# Shaping a minibinder against a YfiR family protein

Target, a bacterial YfiR family protein: MRAAFVLNFLKFAEWPTATPADSASALIIAALGTDAQSAALQAGLDGKEIQGRRITVRVFQDAEQWRREGKGCQALFITPSAAETWAELRAEIAGQPVLTICESPGFCEQGGMINLYEDDHRIRFEANPAAADQAGLKLRSTLLTLATIVKTKGGK

Starting binder, a 94-residue helical miniprotein: SEELREEIRRIMREIFDALGDEELFEILFRYAILDELAEKRGKEEELRKFFKKLKKYKDDKDLFEKVRRLMKEHAEKVFGVSKEEFERMVEELR

Structure prediction before any mutation:
């Protein structure tokens, strides 16, 4: 179920540059952390296609491995076990059009773009469209209809 | 107007809240198509009225199938988009 939400976030996000070569390349999701959530995301999404681009899910043990091997992704999925590294990661990817997704309370208030949570046995999500805009990403307004809108705390 | 567009989003959110998780994205694709058509053709008020009518069914057991069918009919009646073309546009998003 969670993988279906992530798949659709990718469909309803707009990256700032699309060329014929970009259209032919893989759409890379980097999953930070080796939690069950990363394995489920990989099992659910790896090899699927969006608009002719094949999704590749790459799992990294932690932010250090990602820094060495995983830069250049279009989306960054941060598992609960890696959530504490977000403050550092945010600074490292500032201004880059990387869609950031987590499942940890407060993520969007700290400048993350999408945060999944469960409420009354339903999957729901928060979105921070201002954070996406600052990175050069646009979250389509029809997707935002499903979201609880959150702003970065402290206005930075 | 942005006030009208925000009202449309509020109405549609109520319909989404009544759907199950598996049904959300099928309706989201159709909503996205209708929203774009209405904006490009200046028919946001017609879309608001239509979504208000859909909201009346939010407690129906067959809500998903009813909304899916009525959105397709609305595309044809108001925008001249055949039911076949509407489904093709949905498939492109899917």

The target's site included a helix bearing F5, N8, F9, K11 and F12, another running from S141 to L146, a strand carrying R122, I123 and R124, and loop residues such as Q51. All structures and binding outcomes described here were computed, not measured.

## The helical face and its borders

Round 1 introduced R9→L/E22→M/L93→M. Binder R9 had grazed target S141 and T145, E22 had rested on target M1, and L93 had brushed target K11. The variant ranked far worse. L9 met target T145, M22 added target A4, and M93 reached target F12, but binder Y31 lost its hydrogen bond to target T145. The added contacts did not explain so large a drop.

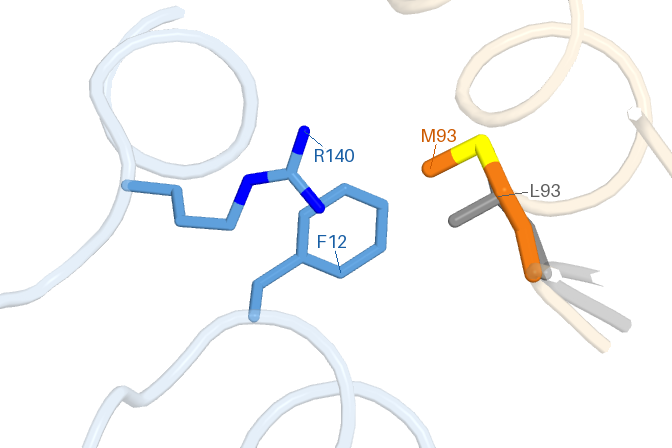
L93→M near target F12 and R140, with the old side chain gray, the new one orange and target residues blue. Here and below, any dashes link polar atoms that lie close in one sampled model; the description keeps to bonds found in a majority of the models.

In round 2, R13→N/E22→A/D35→P replaced an arginine hydrogen-bonded to the target backbone at T145 and A147, along with residues touching target M1 and T142. This was predicted to impair binding severely, and no reliable pose emerged. Proline may have disrupted binder helix 2, and asparagine lacks arginine's reach.

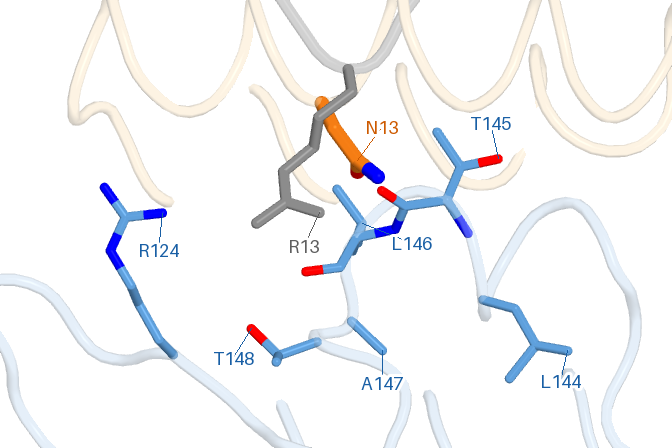
R13→N overlaid on the earlier pose, near target R124 and L144 through T148.

Round 3 made F25→W/L93→I, where binder F25 had lain against target F5 and N8, and L93 had skimmed target K11. The design ranked better, and both replacements were carried forward. W25 additionally reached target F9, F12, L143 and L146, while I93 made a backbone hydrogen bond with target Q51. The larger ring probably filled the hydrophobic space between the target helices more fully, although neither replacement was tested alone.

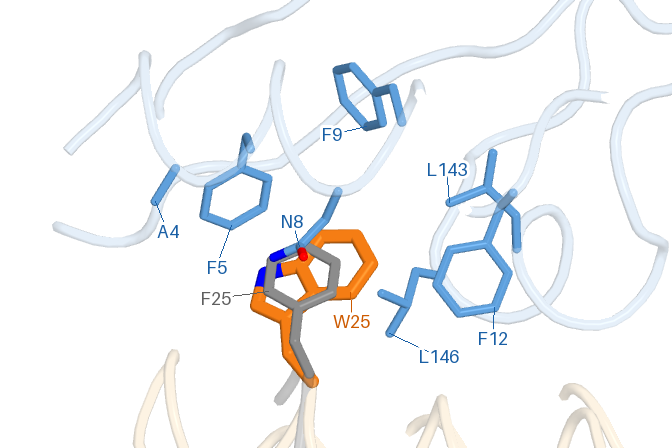
F25→W among target F5, N8, F9, F12, L143 and L146.

Round 4 tried L19→R/G20→S/Y31→L. In the binder's loop, L19 had made a backbone hydrogen bond with target R122 and G20 had grazed it; Y31 had covered target T142 and T145. The variant ranked far below the best design so far, with no dependable pose. The new arginine may have repelled target R122, or the turn may have needed glycine's flexibility.

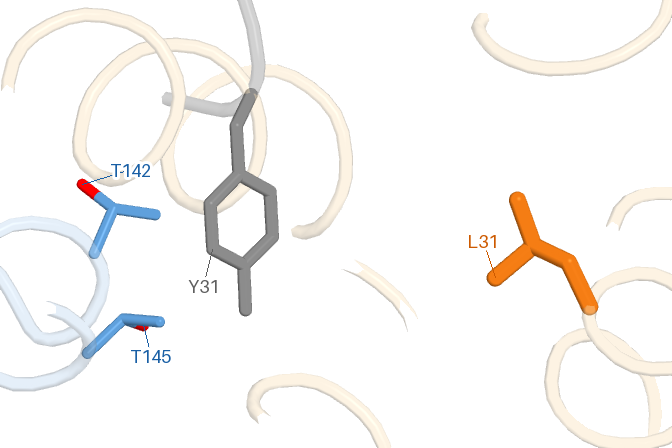
Y31→L overlaid on the earlier pose, beside target T142 and T145.

Round 5 combined R9→M/E36→R/E92→A. Binder R9 now leaned on target T145, E36 had no lasting partner, and E92 lightly touched target Q51. Predicted binding diminished sharply. The pose shifted, M9 and R36 only grazed the target, and the salt bridges from binder D17 to target R124 and binder D21 to target R122 disappeared, plausibly accounting for the decline.

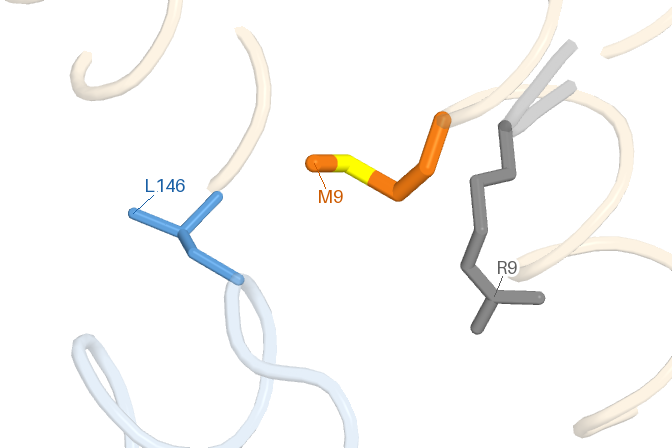
R9→M near target L146, with the old binder overlaid on the new pose.

## The middle of binder helix 2 and its neighbors

Round 6 brought L28→I/A32→H. Binder L28 had nestled among target F12, T142, L143 and L146, and A32 had touched target T142. The pair ranked worse. H32 gained a hydrogen bond to target T142, but I28 traded target T142 and L143 for T145. Isoleucine, branching nearer the backbone, may have fitted this hollow less well.

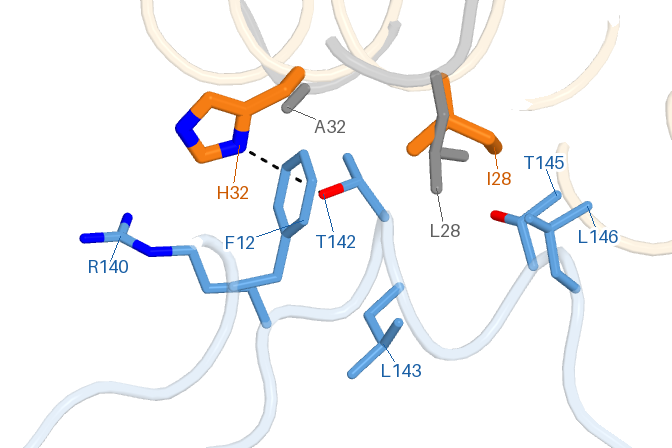
L28→I/A32→H near target F12, R140, T142, L143, T145 and L146.

Round 7, D17→E/L28→A/Y31→R, altered the salt bridge to target R124, the same leucine, and the ring over target T142 and T145. It was predicted to impair binding greatly. E17 lost the bridge, A28 retained only target L146, and R31 hydrogen-bonded to target T145 but left T142. Alanine probably left the hollow underfilled.

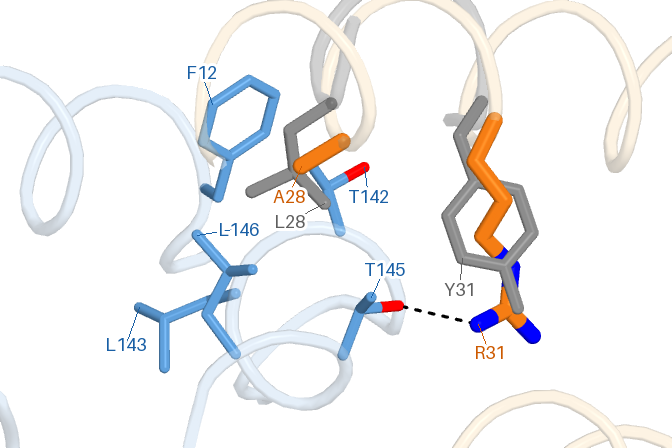
L28→A/Y31→R near target F12, T142, L143, T145 and L146.

In round 8, R9→E/Y31→R/E92→D changed both binder R9 and Y31, which touched target T145, and shortened the glutamate near target Q51. The ranking was far worse, and the binder could not be placed with confidence. Charge reversal or loss of the ring might have contributed, but no contacts were available to decide.

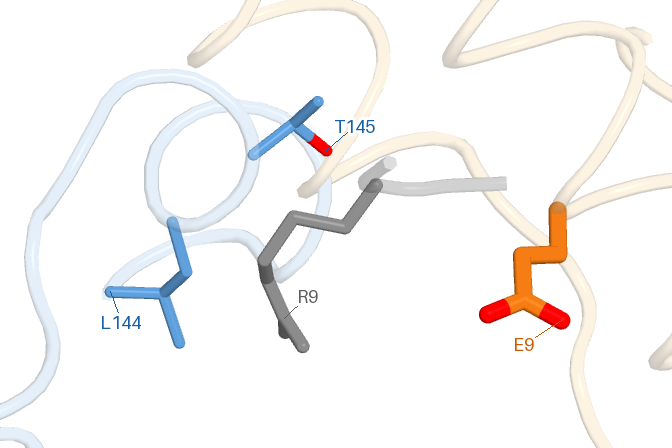
R9→E overlaid on the earlier pose, beside target L144 and T145.

Round 9 applied W25→E/I93→A to the tryptophan between the target helices and the isoleucine whose backbone bonded to target Q51. A large loss of binding was predicted. E25 had no persistent target contact, and A93 merely brushed target K11. A carboxylate was probably a poor substitute for a broad ring among phenylalanines and leucines.

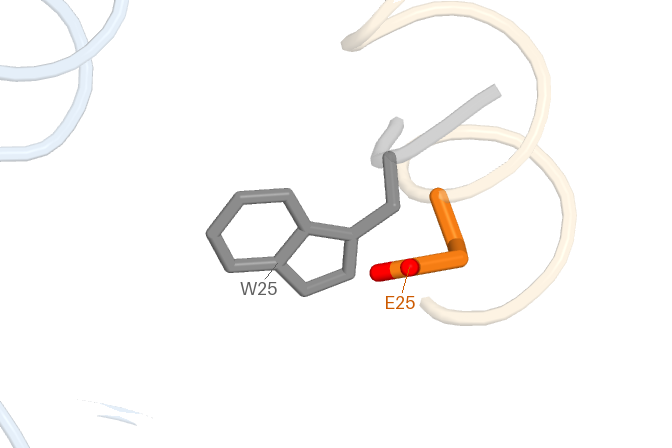
W25→E with the old binder overlaid on the new pose and no target residue close enough to draw.

Round 10 tested F16→M/F29→Q. Binder F16 had touched target L146, and F29 had lain across target K11 and F12. This design ranked far worse. M16 and Q29 kept target L146 and F12, respectively, but both Q29 and the backbone of binder R94 lost target K11. Glutamine likely covered this surface less well than a ring.

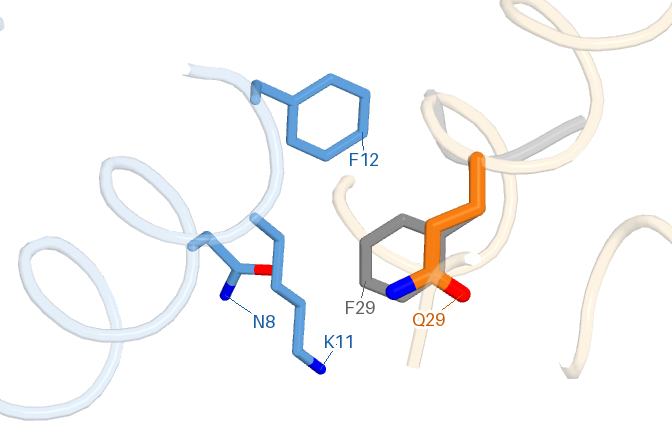
F29→Q beside target N8, K11 and F12.

In round 11, M12→N/W25→Y/R94→Y replaced a contact with target T145, the tryptophan between the target helices, and the residue whose backbone bonded to target K11. The result ranked far worse and lacked a trustworthy pose. Tyrosine's hydroxyl may have been awkward among nonpolar neighbors, though either other replacement could have been responsible.

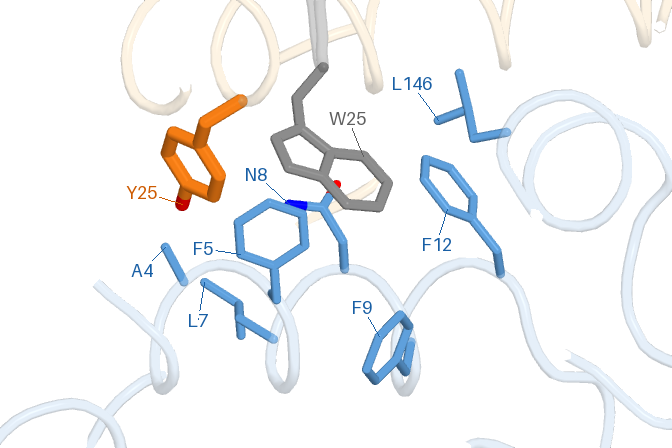
W25→Y among target F5, N8, F9, F12 and L146.

Round 12 paired L28→E/R94→Y, changing the leucine beside target F12, L143 and L146 and the terminal residue at target K11. Predicted binding again fell steeply, with no credible pose. Burying a charge would be costly, but the tyrosine, shared with round 11, also remained suspect.

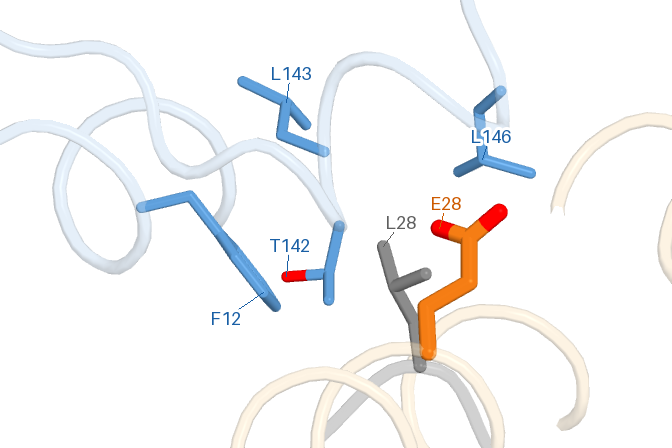
L28→E overlaid on the earlier pose, among target F12, T142, L143 and L146.

## Binder helix 1 and the target strand

Round 13 used R9→M/D17→L/E36→M. Binder R9 had touched target T145, D17 had paired with target R124, and E36 had no regular partner. The variant ranked worse. M9 added target L144, but L17 only grazed target R122. Losing the salt bridge probably outweighed the extra nonpolar contact.

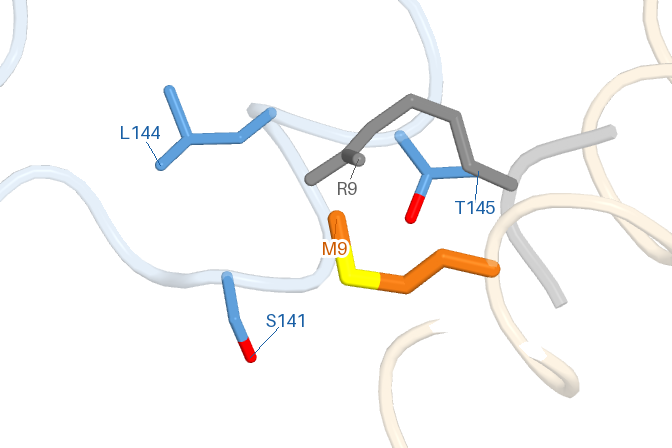
R9→M beside target S141, L144 and T145.

Round 14 introduced E3→R/F16→A/D21→Y. Binder E3 had no stable target contact, F16 touched target L146, and D21 met target F5 while forming a salt bridge with target R122. The combination was predicted to improve binding, and all three replacements were kept. Y21 lay against target F5, R122 and I123 and hydrogen-bonded to the I123 backbone. A16 made a backbone hydrogen bond with target R122, while R3 stayed unengaged. Alanine may have made room for the tyrosine, whose ring and hydroxyl could together offset the lost salt bridge.

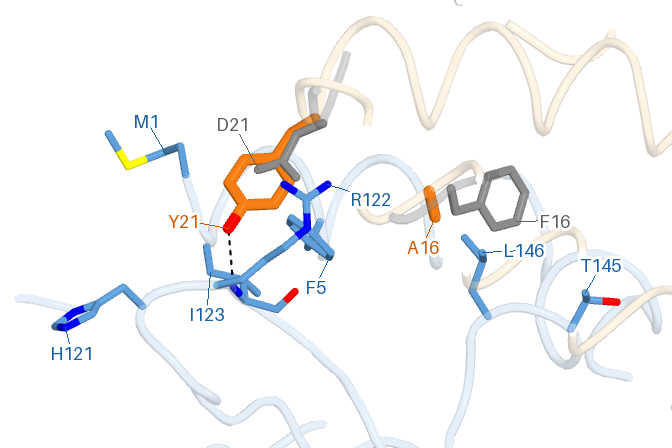
D21→Y/F16→A near target F5, R122, I123 and L146.

Round 15 made Y21→D/F29→E/Y31→M, removing the rings at target F5, R122 and I123, at target K11 and F12, and at target T142 and T145. It ranked worse than the best design so far. D21 regained its bridge to target R122 but lost I123, E29 paired with target K11, and M31 kept both threonine contacts. The salt bridges apparently did not compensate for the rings.

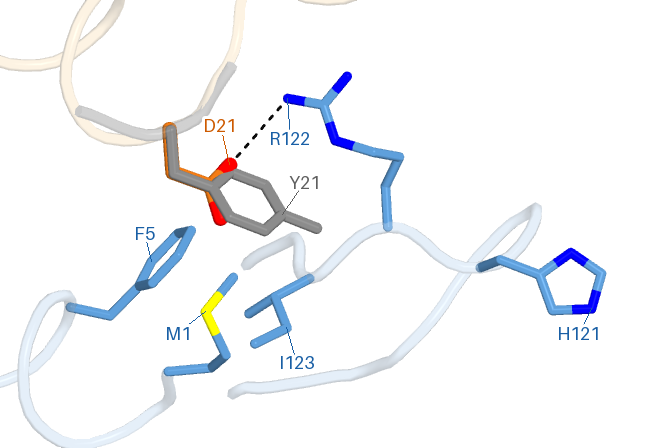
Y21→D beside target F5, R122 and I123.

## What the target wants

The best design overall came from round 14 and carried E3→R/F16→A/D21→Y/F25→W/L93→I. It ranked better than the start, with a confidently predicted interface.

Final binder: SERLREEIRRIMREIADALGYEELWEILFRYAILDELAEKRGKEEELRKFFKKLKKYKDDKDLFEKVRRLMKEHAEKVFGVSKEEFERMVEEIR

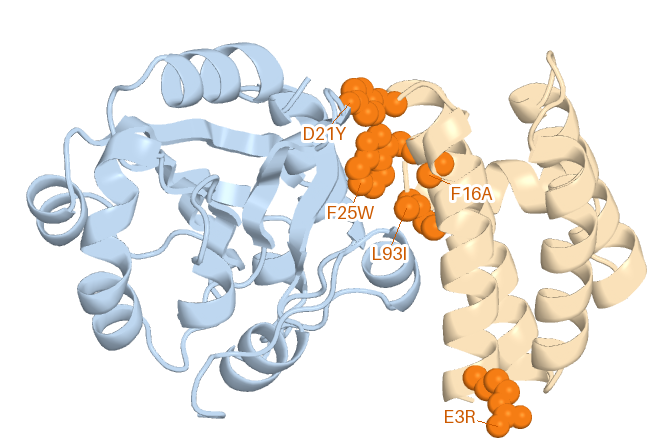
The final complex, with the target pale blue, the binder pale orange and side chains that differ from the start as orange spheres.

The predictions favored a nonpolar center on binder helix 2: a large aromatic, W25, against target F5, F9, F12 and L143; L28 against target F12, L143 and L146; and F29 across target K11 and F12. Beside it they favored binder Y21, accompanied by a small A16, against the target strand, and Y31 over target T142 and T145. At the rim, the preferred design kept binder D17 paired with target R124, R9 near target T145, and backbone hydrogen bonds to target R122, Q51 and K11.

The predictions disfavored designs that put charge at binder positions 25 or 28, shrank or reshaped L28, made position 29 polar, altered D17 or the L19–G20 turn, or put proline in helix 2. Because replacements always came in groups, these preferences remain inferences about individual positions.